Q: A tryptophan sits on a helix of this target, an acylphosphatase from Roseibium sp., and a nanobody is set against it. How do edits to the nanobody fare?

Target: MSEITTVHVVVEGRVQGVGYRGWCADAAVERRLSGWVRNLKSGAVEAIFSGPSDTVSDMLEHLWRGPAFARVRAVKPTPSDKVLTGEFEIRESA

Starting nanobody: QVQLVESGGGLVQVGGSLRLSCVVSGSDLSGDFVGWYRQAPGKRREMVADILGENLLLYAGSVKGRFTISRDNAKKTSYLQMNNVKPEDTGVYYCRLVGRPVYWGQGTQVTVSS

The predicted pose of the binder on its target:
């Protein structure tokens, strides 16, 4: 039995221009998580995931892999008070 | 070569306490995800506690408030402090390091007796 948790995350490395957002969104949809993913001007990828805590933990671990040409250097999660619902989205770059 | 070595398992009375340690060699704990999982015979391995990055701690509901995960990056060690143990806490406890790739220790047995 897992509580709903929301986690904000920044993924650093070679993670833009390699299909990371699409890969991330597909993985989140497979896990039935809510939230969104987007590119940042810094070159990082930013995401937020809402769902059962064990599912969110699994998703965060999965982010280390990335799609084939990604080279993830760091996955930096922080907790969030928000509760997101609905379909997982790819958002505009910030 | 990354190696994870658990220690601190053993026999503990119901209501008692035990501290598990996991020493990591061949890698730096900083920034990685560190966790503890457990498995009873015939059961699936289940998450007990995770440190995700520097400041996000997640616990299984069954251990929340009783167990505490921590780490000491200088000693390359993660800890699982188990308080107020119950018979259902019996199992093999594994430490886990997640980065690229995932590493597991070989496990340490915890047996809770009345």
């Amino acid at each position: 039995m897992s509580e709903i948790t929301t986690v904000h995350v920044v993924v650093e490395g070679r993670v833009q221009g390699v299909g990371y957002r699409g890969w991330c969104a597909d993985a989140a949809v497979e896990r039935r998580l809510s939230g969104w993913v987007r590119n940042l001007k810094s070159g990082a990828v930013e995401a937020i995931f809402s769902g059962p805590s064990d599912t969110v933990s699994d998703m965060l671990e999965h982010l280390w892999r990335g799609p084939a040409f990604a080279r993830v250097r760091a996955v930096k999660p922080t907790p969030s008070d928000k509760v997101l619902t609905g379909e997982f989205e790819i958002r505009e770059s910030a | 070569q990354v190696q994870l070595v658990e220690s601190g398992g053993g026999l503990v009375q119901v209501g008692g306490s035990l501290r598990l340690s996991c020493v990591v060699s061949g890698s730096d704990l900083s920034g990685d995800f560190v966790g503890w999982y457990r498995q009873a015979p015939g059961k699936r391995r289940e998450m007990v506690a995770d440190i995700l990055g520097e400041n996000l701690l997640l616990y299984a509901g069954s251990v929340k408030g009783r167990f505490t995960i921590s780490r000491d990056n200088a000693k390359k060690t993660s800890y699982l402090q188990m308080n107020n143990v119950k018979p259902e806490d019996t199992g093999v406890y594994y430490c886990r390091l997640v980065g690229r790739p995932v590493y597991w220790g070989q496990g340490t047995q915890v047996t809770v007796s009345s």

A: Every structure here is computed, and every effect on binding is a prediction from the modelled interface, not a measurement. Numbering runs sequentially along each chain, without an antibody scheme. Each mutant is compared with the parent, the best design so far.

Q: Does L58H tend to improve or spoil binding?

A: It is predicted to spoil it badly. Leu58, in the binder's CDR2, rests against Ser57 on the target's helix, while the histidine mutant finds no reliable pose. A polar ring may be a poor substitute for leucine's greasy branch.

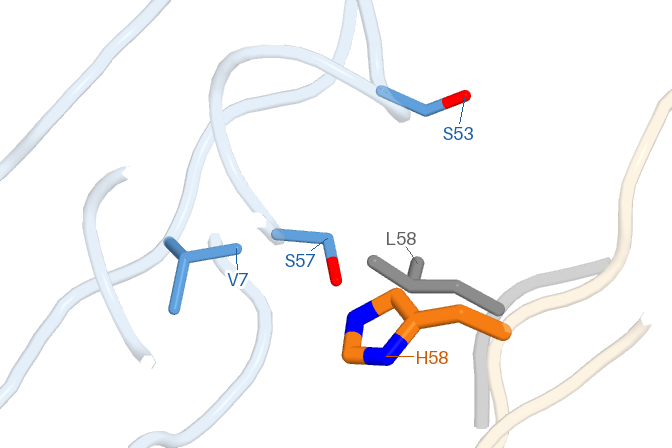
L58H laid onto the parent's pose near target Val7, Ser53 and Ser57, with the old side chain gray, the new orange and the target's residues blue. Each close-up shows one of several predicted models, with close polar atoms joined by dashes; a bond that most other predictions lack is treated as absent in the text.

Q: After L52K, does the binder bind more or less avidly?

A: Far less avidly, the prediction suggests. Leu52 in CDR2 lies against the target's Ser57 and Leu60; with lysine, no convincing complex emerges. A charge is probably unwelcome beside that leucine.

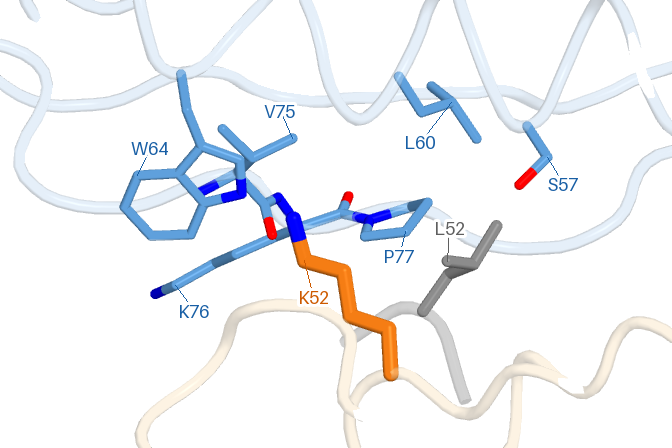
L52K laid onto the parent's pose near target Ser57, Leu60 and Pro77.

Q: What's the verdict on F33K+G99W?

A: Unfavorable: much weaker predicted binding. Phe33 in CDR1 spans the target's Leu60, Glu61, Trp64, Val75 and Pro77, whereas Gly99 in CDR3 only grazes that tryptophan. The mutant's placement is uncertain. Losing the central aromatic ring is a plausible cause, but the added bulk could also matter.

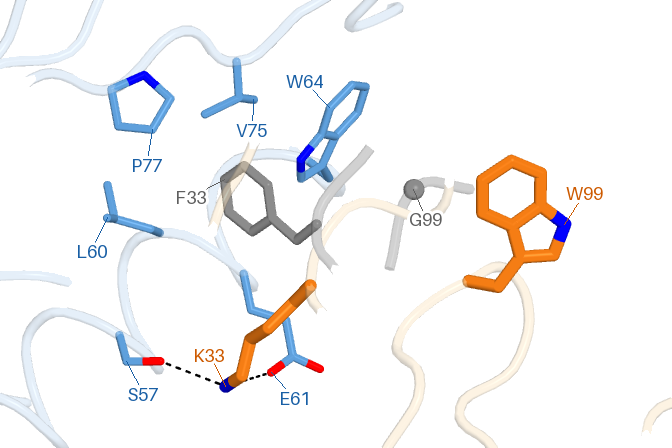
F33K+G99W with target Leu60, Glu61, Trp64, Val75 and Pro77.

Q: Could D32L give a tighter hold?

A: Yes, a tighter one is predicted. Asp32 in CDR1 hardly reaches the target's Trp64, but leucine settles against it. A nonpolar side chain likely suits the broad indole ring better than a carboxylate does. This mutant becomes the parent.

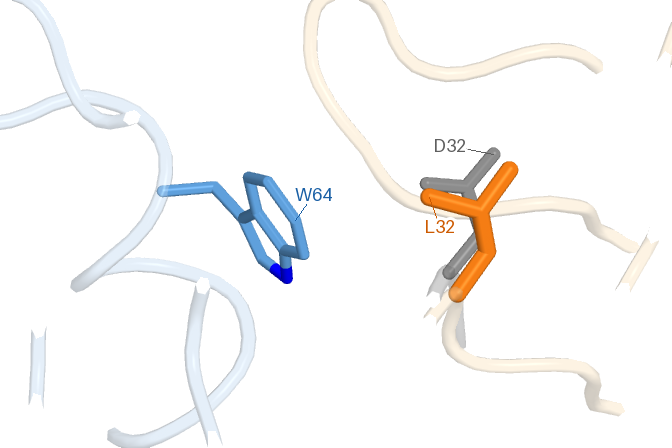
D32L beside target Trp64.

Q: Does G31L+V98I help or harm binding?

A: It is expected to harm it greatly. Gly31 in CDR1 brushes the target's Trp64 and Val75, and leucine there makes no lasting contact. Val98 in CDR3 meets both Glu61 and Trp64 of the target; isoleucine keeps only the glutamate, which the binder's Phe33 loses. The extra bulk may disturb a close fit.

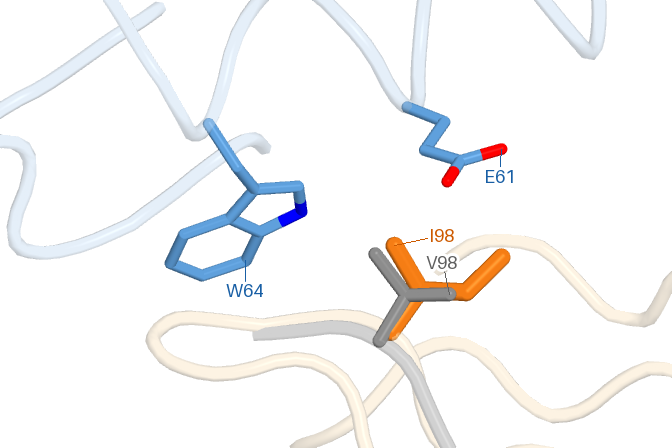
V98I with target Glu61 and Trp64.

Q: Is binding more or less avid after Y59F+G99A?

A: Less avid, as modelled. The backbone of Tyr59 in CDR2 hydrogen-bonds to the target's Ser53, a link that fades to a faint touch with phenylalanine. Ala99, like glycine, only skims the target's Trp64. The lost bond may matter, though the edits cannot be separated.

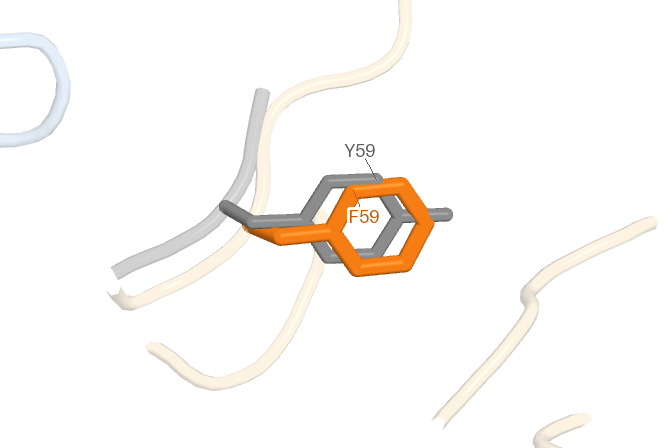
Y59F, with no target residue close enough to draw.

Q: What's the call on G99S?

A: Unfavorable: weaker computed binding. Serine and glycine both just graze the target's Trp64, so the contacts don't explain the decline.

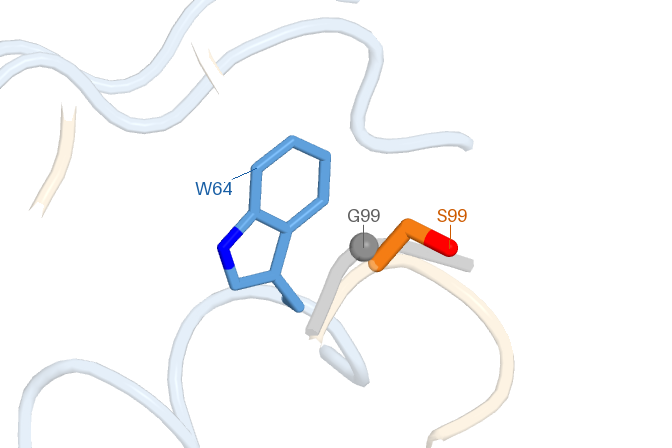
G99S near target Trp64.

Q: Could D50S+R96K tighten the grip?

A: Yes, the modelled grip is tighter. Asp50 in CDR2 hydrogen-bonds to the target's Ser57 but puts a negative charge near its Glu61; serine touches both lightly and carries no charge. In CDR3, Lys96 keeps arginine's salt bridge to that glutamate and also packs against it. Less repulsion, better packing or both could be responsible. Both edits pass into the parent.

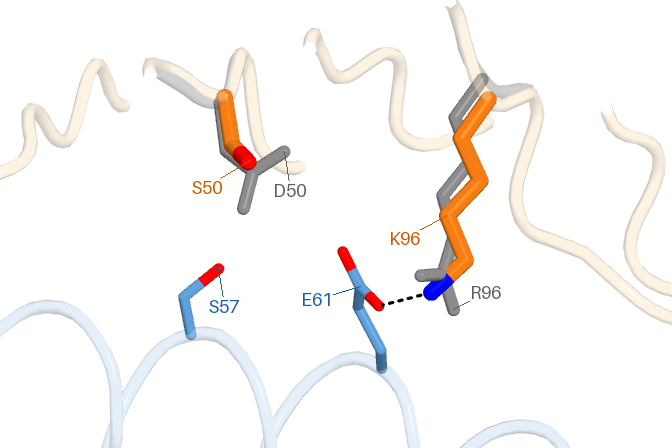
D50S+R96K with target Ser57 and Glu61.

Q: Does L32W+R100S improve or spoil binding?

A: It is predicted to spoil it. Trp32 does not keep leucine's contact with the target's Trp64. In CDR3, Arg100 hydrogen-bonds to the backbone of the target's Arg65, while serine merely brushes target Trp64 and Val72. Two contacts vanish together, so the blame is unclear.

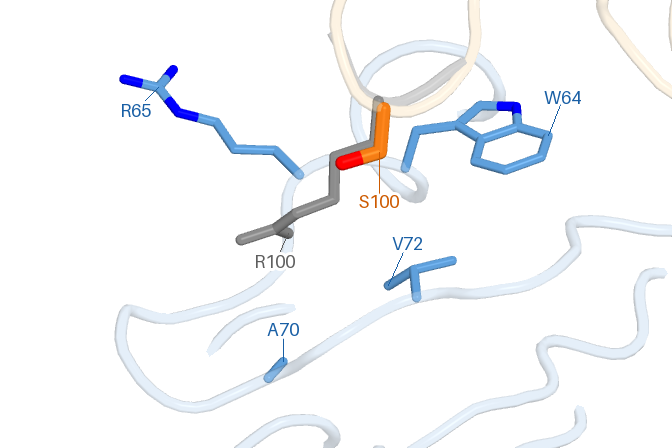
R100S among target Trp64, Arg65, Ala70 and Val72.

Q: With G53R+L58G, is binding more or less avid?

A: Much less avid, by prediction, with no dependable pose. Gly53 in CDR2 sits at the edge of the target's Pro77, where arginine may not fit, and Gly58 removes the side chain that leans on target Ser57. Either could be enough.

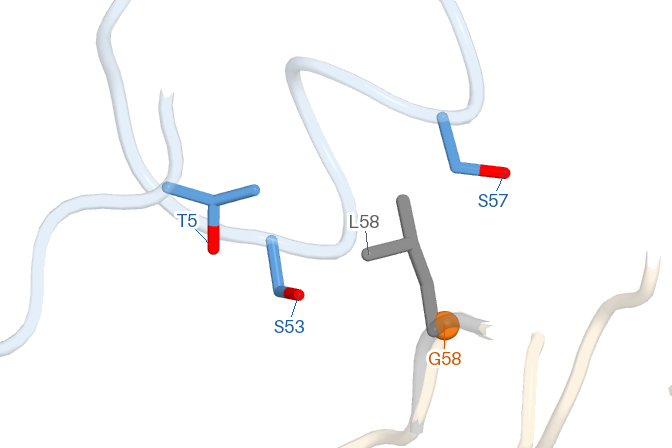
L58G laid onto the parent's pose near target Thr5, Ser53 and Ser57.

Q: What's the verdict on L52P+G99S?

A: Favorable: stronger predicted binding, and this becomes the parent. Leu52 by now rests on the target's Ser57, whereas proline rests on its Leu60, a nonpolar match. Ser99 still only skims target Trp64. The binder's Phe33 gives up its packing on target Trp64, Val75 and Pro77, so the gain is not simply more contact. G99S alone fares worse in an earlier parent, which points to proline without proving it.

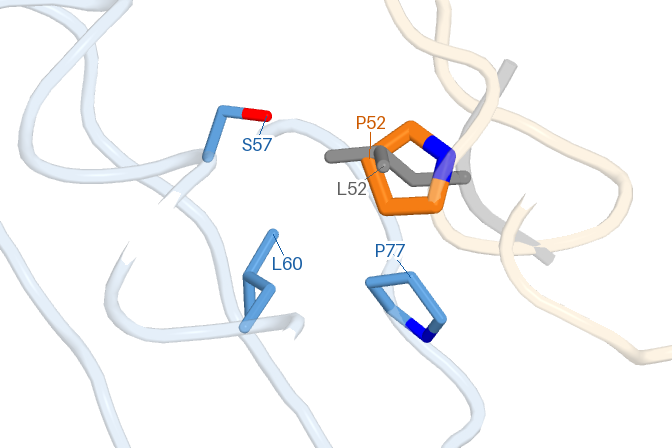
L52P with target Ser57, Leu60 and Pro77.

Q: Could G31Y+V98D give a firmer hold?

A: No, a far looser one is expected, and the binder has no clear placement. Tyr31 adds a large ring where glycine just reaches the target's Trp64 and Val75. Asp98 replaces a valine lying on target Glu61 and Trp64, so repulsion from the glutamate is plausible, though not isolated.

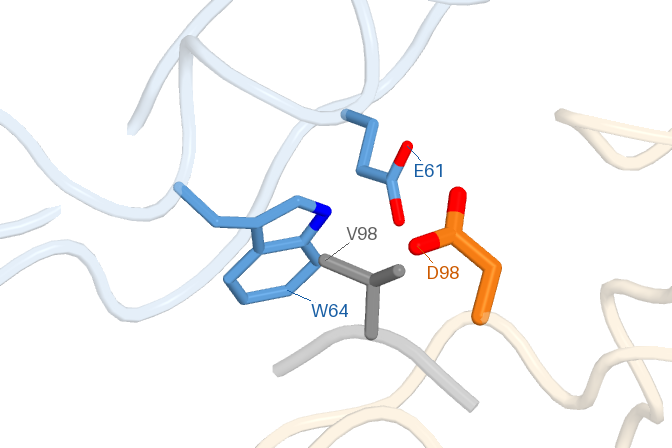
V98D with target Glu61 and Trp64.

Q: Does R100F tend to help or hurt?

A: Neither, going by the prediction. Arg100 bonds to the backbone of the target's Arg65 but sits near its like-charged Arg71. Phenylalanine packs against that Arg65 instead. Elsewhere, the binder's Phe33 lets go of target Leu60, and its framework Tyr37 loses a hydrogen bond to target Glu61. Gains and losses may cancel, and the parent stays.

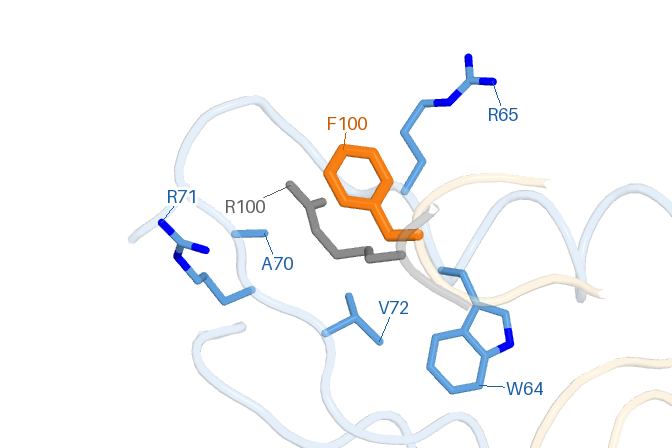
R100F among target Trp64, Arg65 and Arg71.

Q: After R100I, is binding more or less avid?

A: Apparently neither; computed binding looks unchanged. Isoleucine only brushes the target's Trp64, and the hydrogen bonds from the binder's Arg100 and Tyr37 both go. Perhaps the arginine's bond is worth about what its nearness to target Arg71 costs.

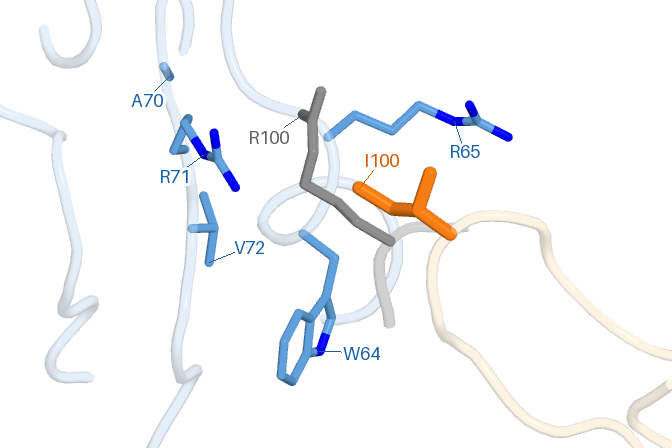
R100I among target Trp64, Arg65 and Arg71.

Q: What's the verdict on G31L by itself?

A: Indifferent: no real predicted change, so it is not kept. Leucine trades glycine's faint touch on target Trp64 and Val75 for no stable contact. The binder's framework Met47 gains packing on target Ser53, while its Tyr37 bond and Lys96 packing with target Glu61 lapse, as does Val98's contact with target Trp64. This casts suspicion on V98I in the earlier pair, although the parent differs.

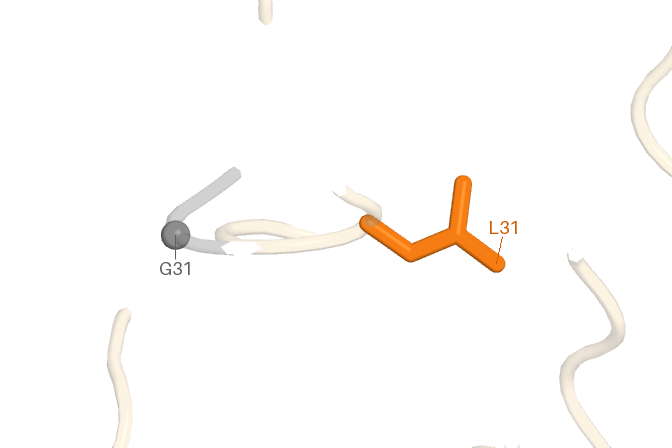
G31L, with the old binder laid onto the new pose and no target residue close enough to draw.

Q: Could L58S make the hold tighter?

A: No, the modelled hold is far looser. Leu58 covers the target's Val56 and Ser57. Serine hydrogen-bonds to target Ser53 instead, but the binder's Tyr59 loses its backbone bond to that residue, and Phe33 comes off target Leu60. One new polar bond seems a poor exchange for leucine's packing.

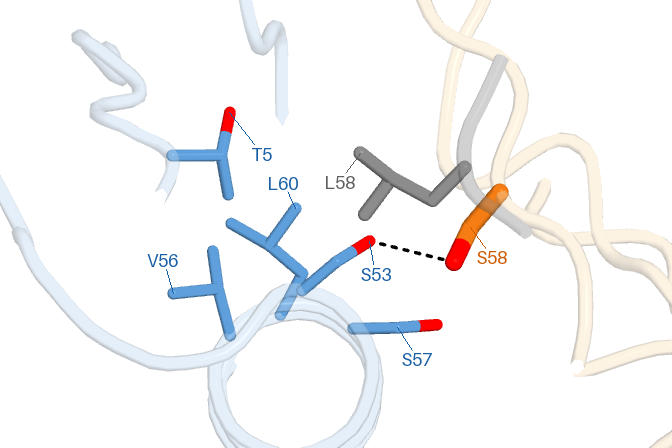
L58S with target Ser53, Val56, Ser57 and Leu60.

Q: Does L58S+R100D improve or spoil binding?

A: It spoils predicted binding severely. Ser58 only skims the target's Ser53, Asp54 and Ser57, and the same Phe33 and Tyr59 contacts are lost from the binder. Asp100 gives up arginine's backbone bond and, despite its opposite charge, scarcely reaches target Arg71 or Trp64. L58S alone could account for the drop.

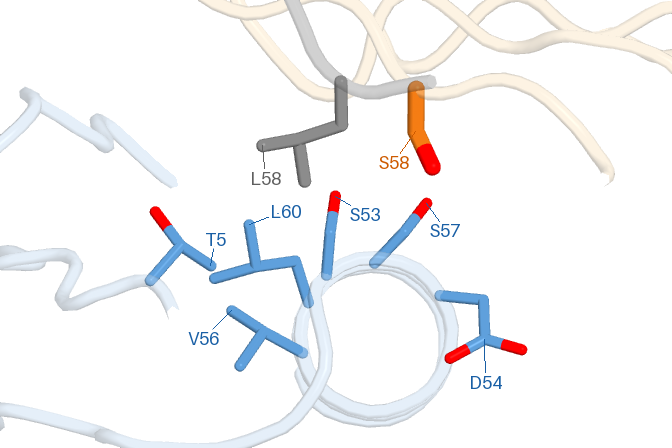
L58S with target Ser53, Asp54, Val56 and Ser57.

Q: Does L58T+K96Y bind more or less avidly?

A: Far less avidly, the prediction indicates, with no trustworthy pose. Threonine is shorter and more polar than the leucine covering target Val56 and Ser57, and tyrosine cannot form lysine's salt bridge to target Glu61. Either loss might suffice.

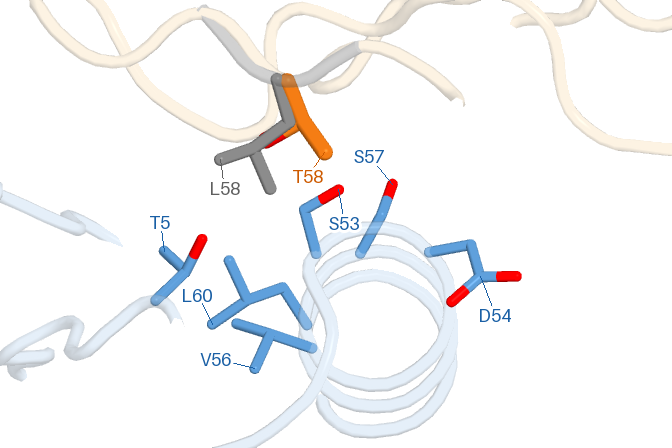
L58T laid onto the parent's pose near target Ser53, Val56 and Ser57.

Q: Which design comes out best overall?

A: The one carrying D32L+D50S+L52P+R96K+G99S. Its predicted binding is far better than the start's, and its interface is modelled with confidence.

Final nanobody: QVQLVESGGGLVQVGGSLRLSCVVSGSDLSGLFVGWYRQAPGKRREMVASIPGENLLLYAGSVKGRFTISRDNAKKTSYLQMNNVKPEDTGVYYCKLVSRPVYWGQGTQVTVSS

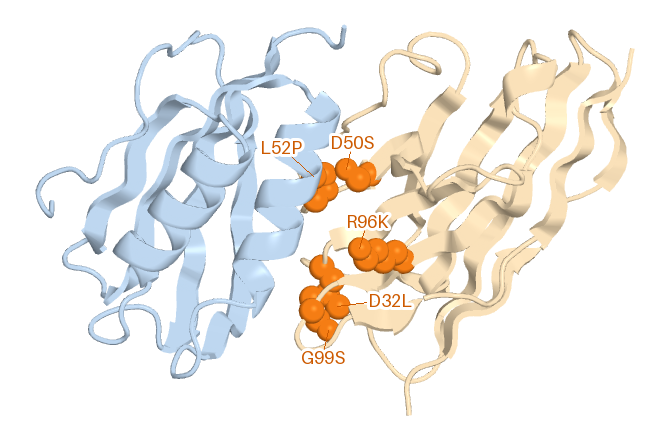
The final complex, with the target pale blue, the binder pale orange and the side chains that differ from the start as orange spheres.

Q: What does this target want from a binder?

A: The predictions favor nonpolar cover along its helix. That means the binder's Leu58 on target Val56 and Ser57, Pro52 and Phe33 on target Leu60, and Leu32 and Val98 on target Trp64. The binder's Leu56, never varied, adds packing on target Val7, Pro77 and Pro79.

Around the target's Glu61, they favor a positive Lys96 paired with a small, neutral Ser50, which in the final model hydrogen-bonds to target Ser57. The binder's Tyr37, Tyr59 backbone and Lys64 supply further polar links, to target Glu61, Ser53 and Glu3 respectively. Binder position 100 tolerates phenylalanine or isoleucine, and position 31 leucine, without predicted gain.

They argue most firmly against small or polar replacements for the binder's Leu58, and against lysine at position 52. On the evidence of paired edits only, it also looks best to avoid charge at binder position 33, extra bulk at 32 or 98, acidic side chains near the target's Glu61, and losing the salt bridge to it.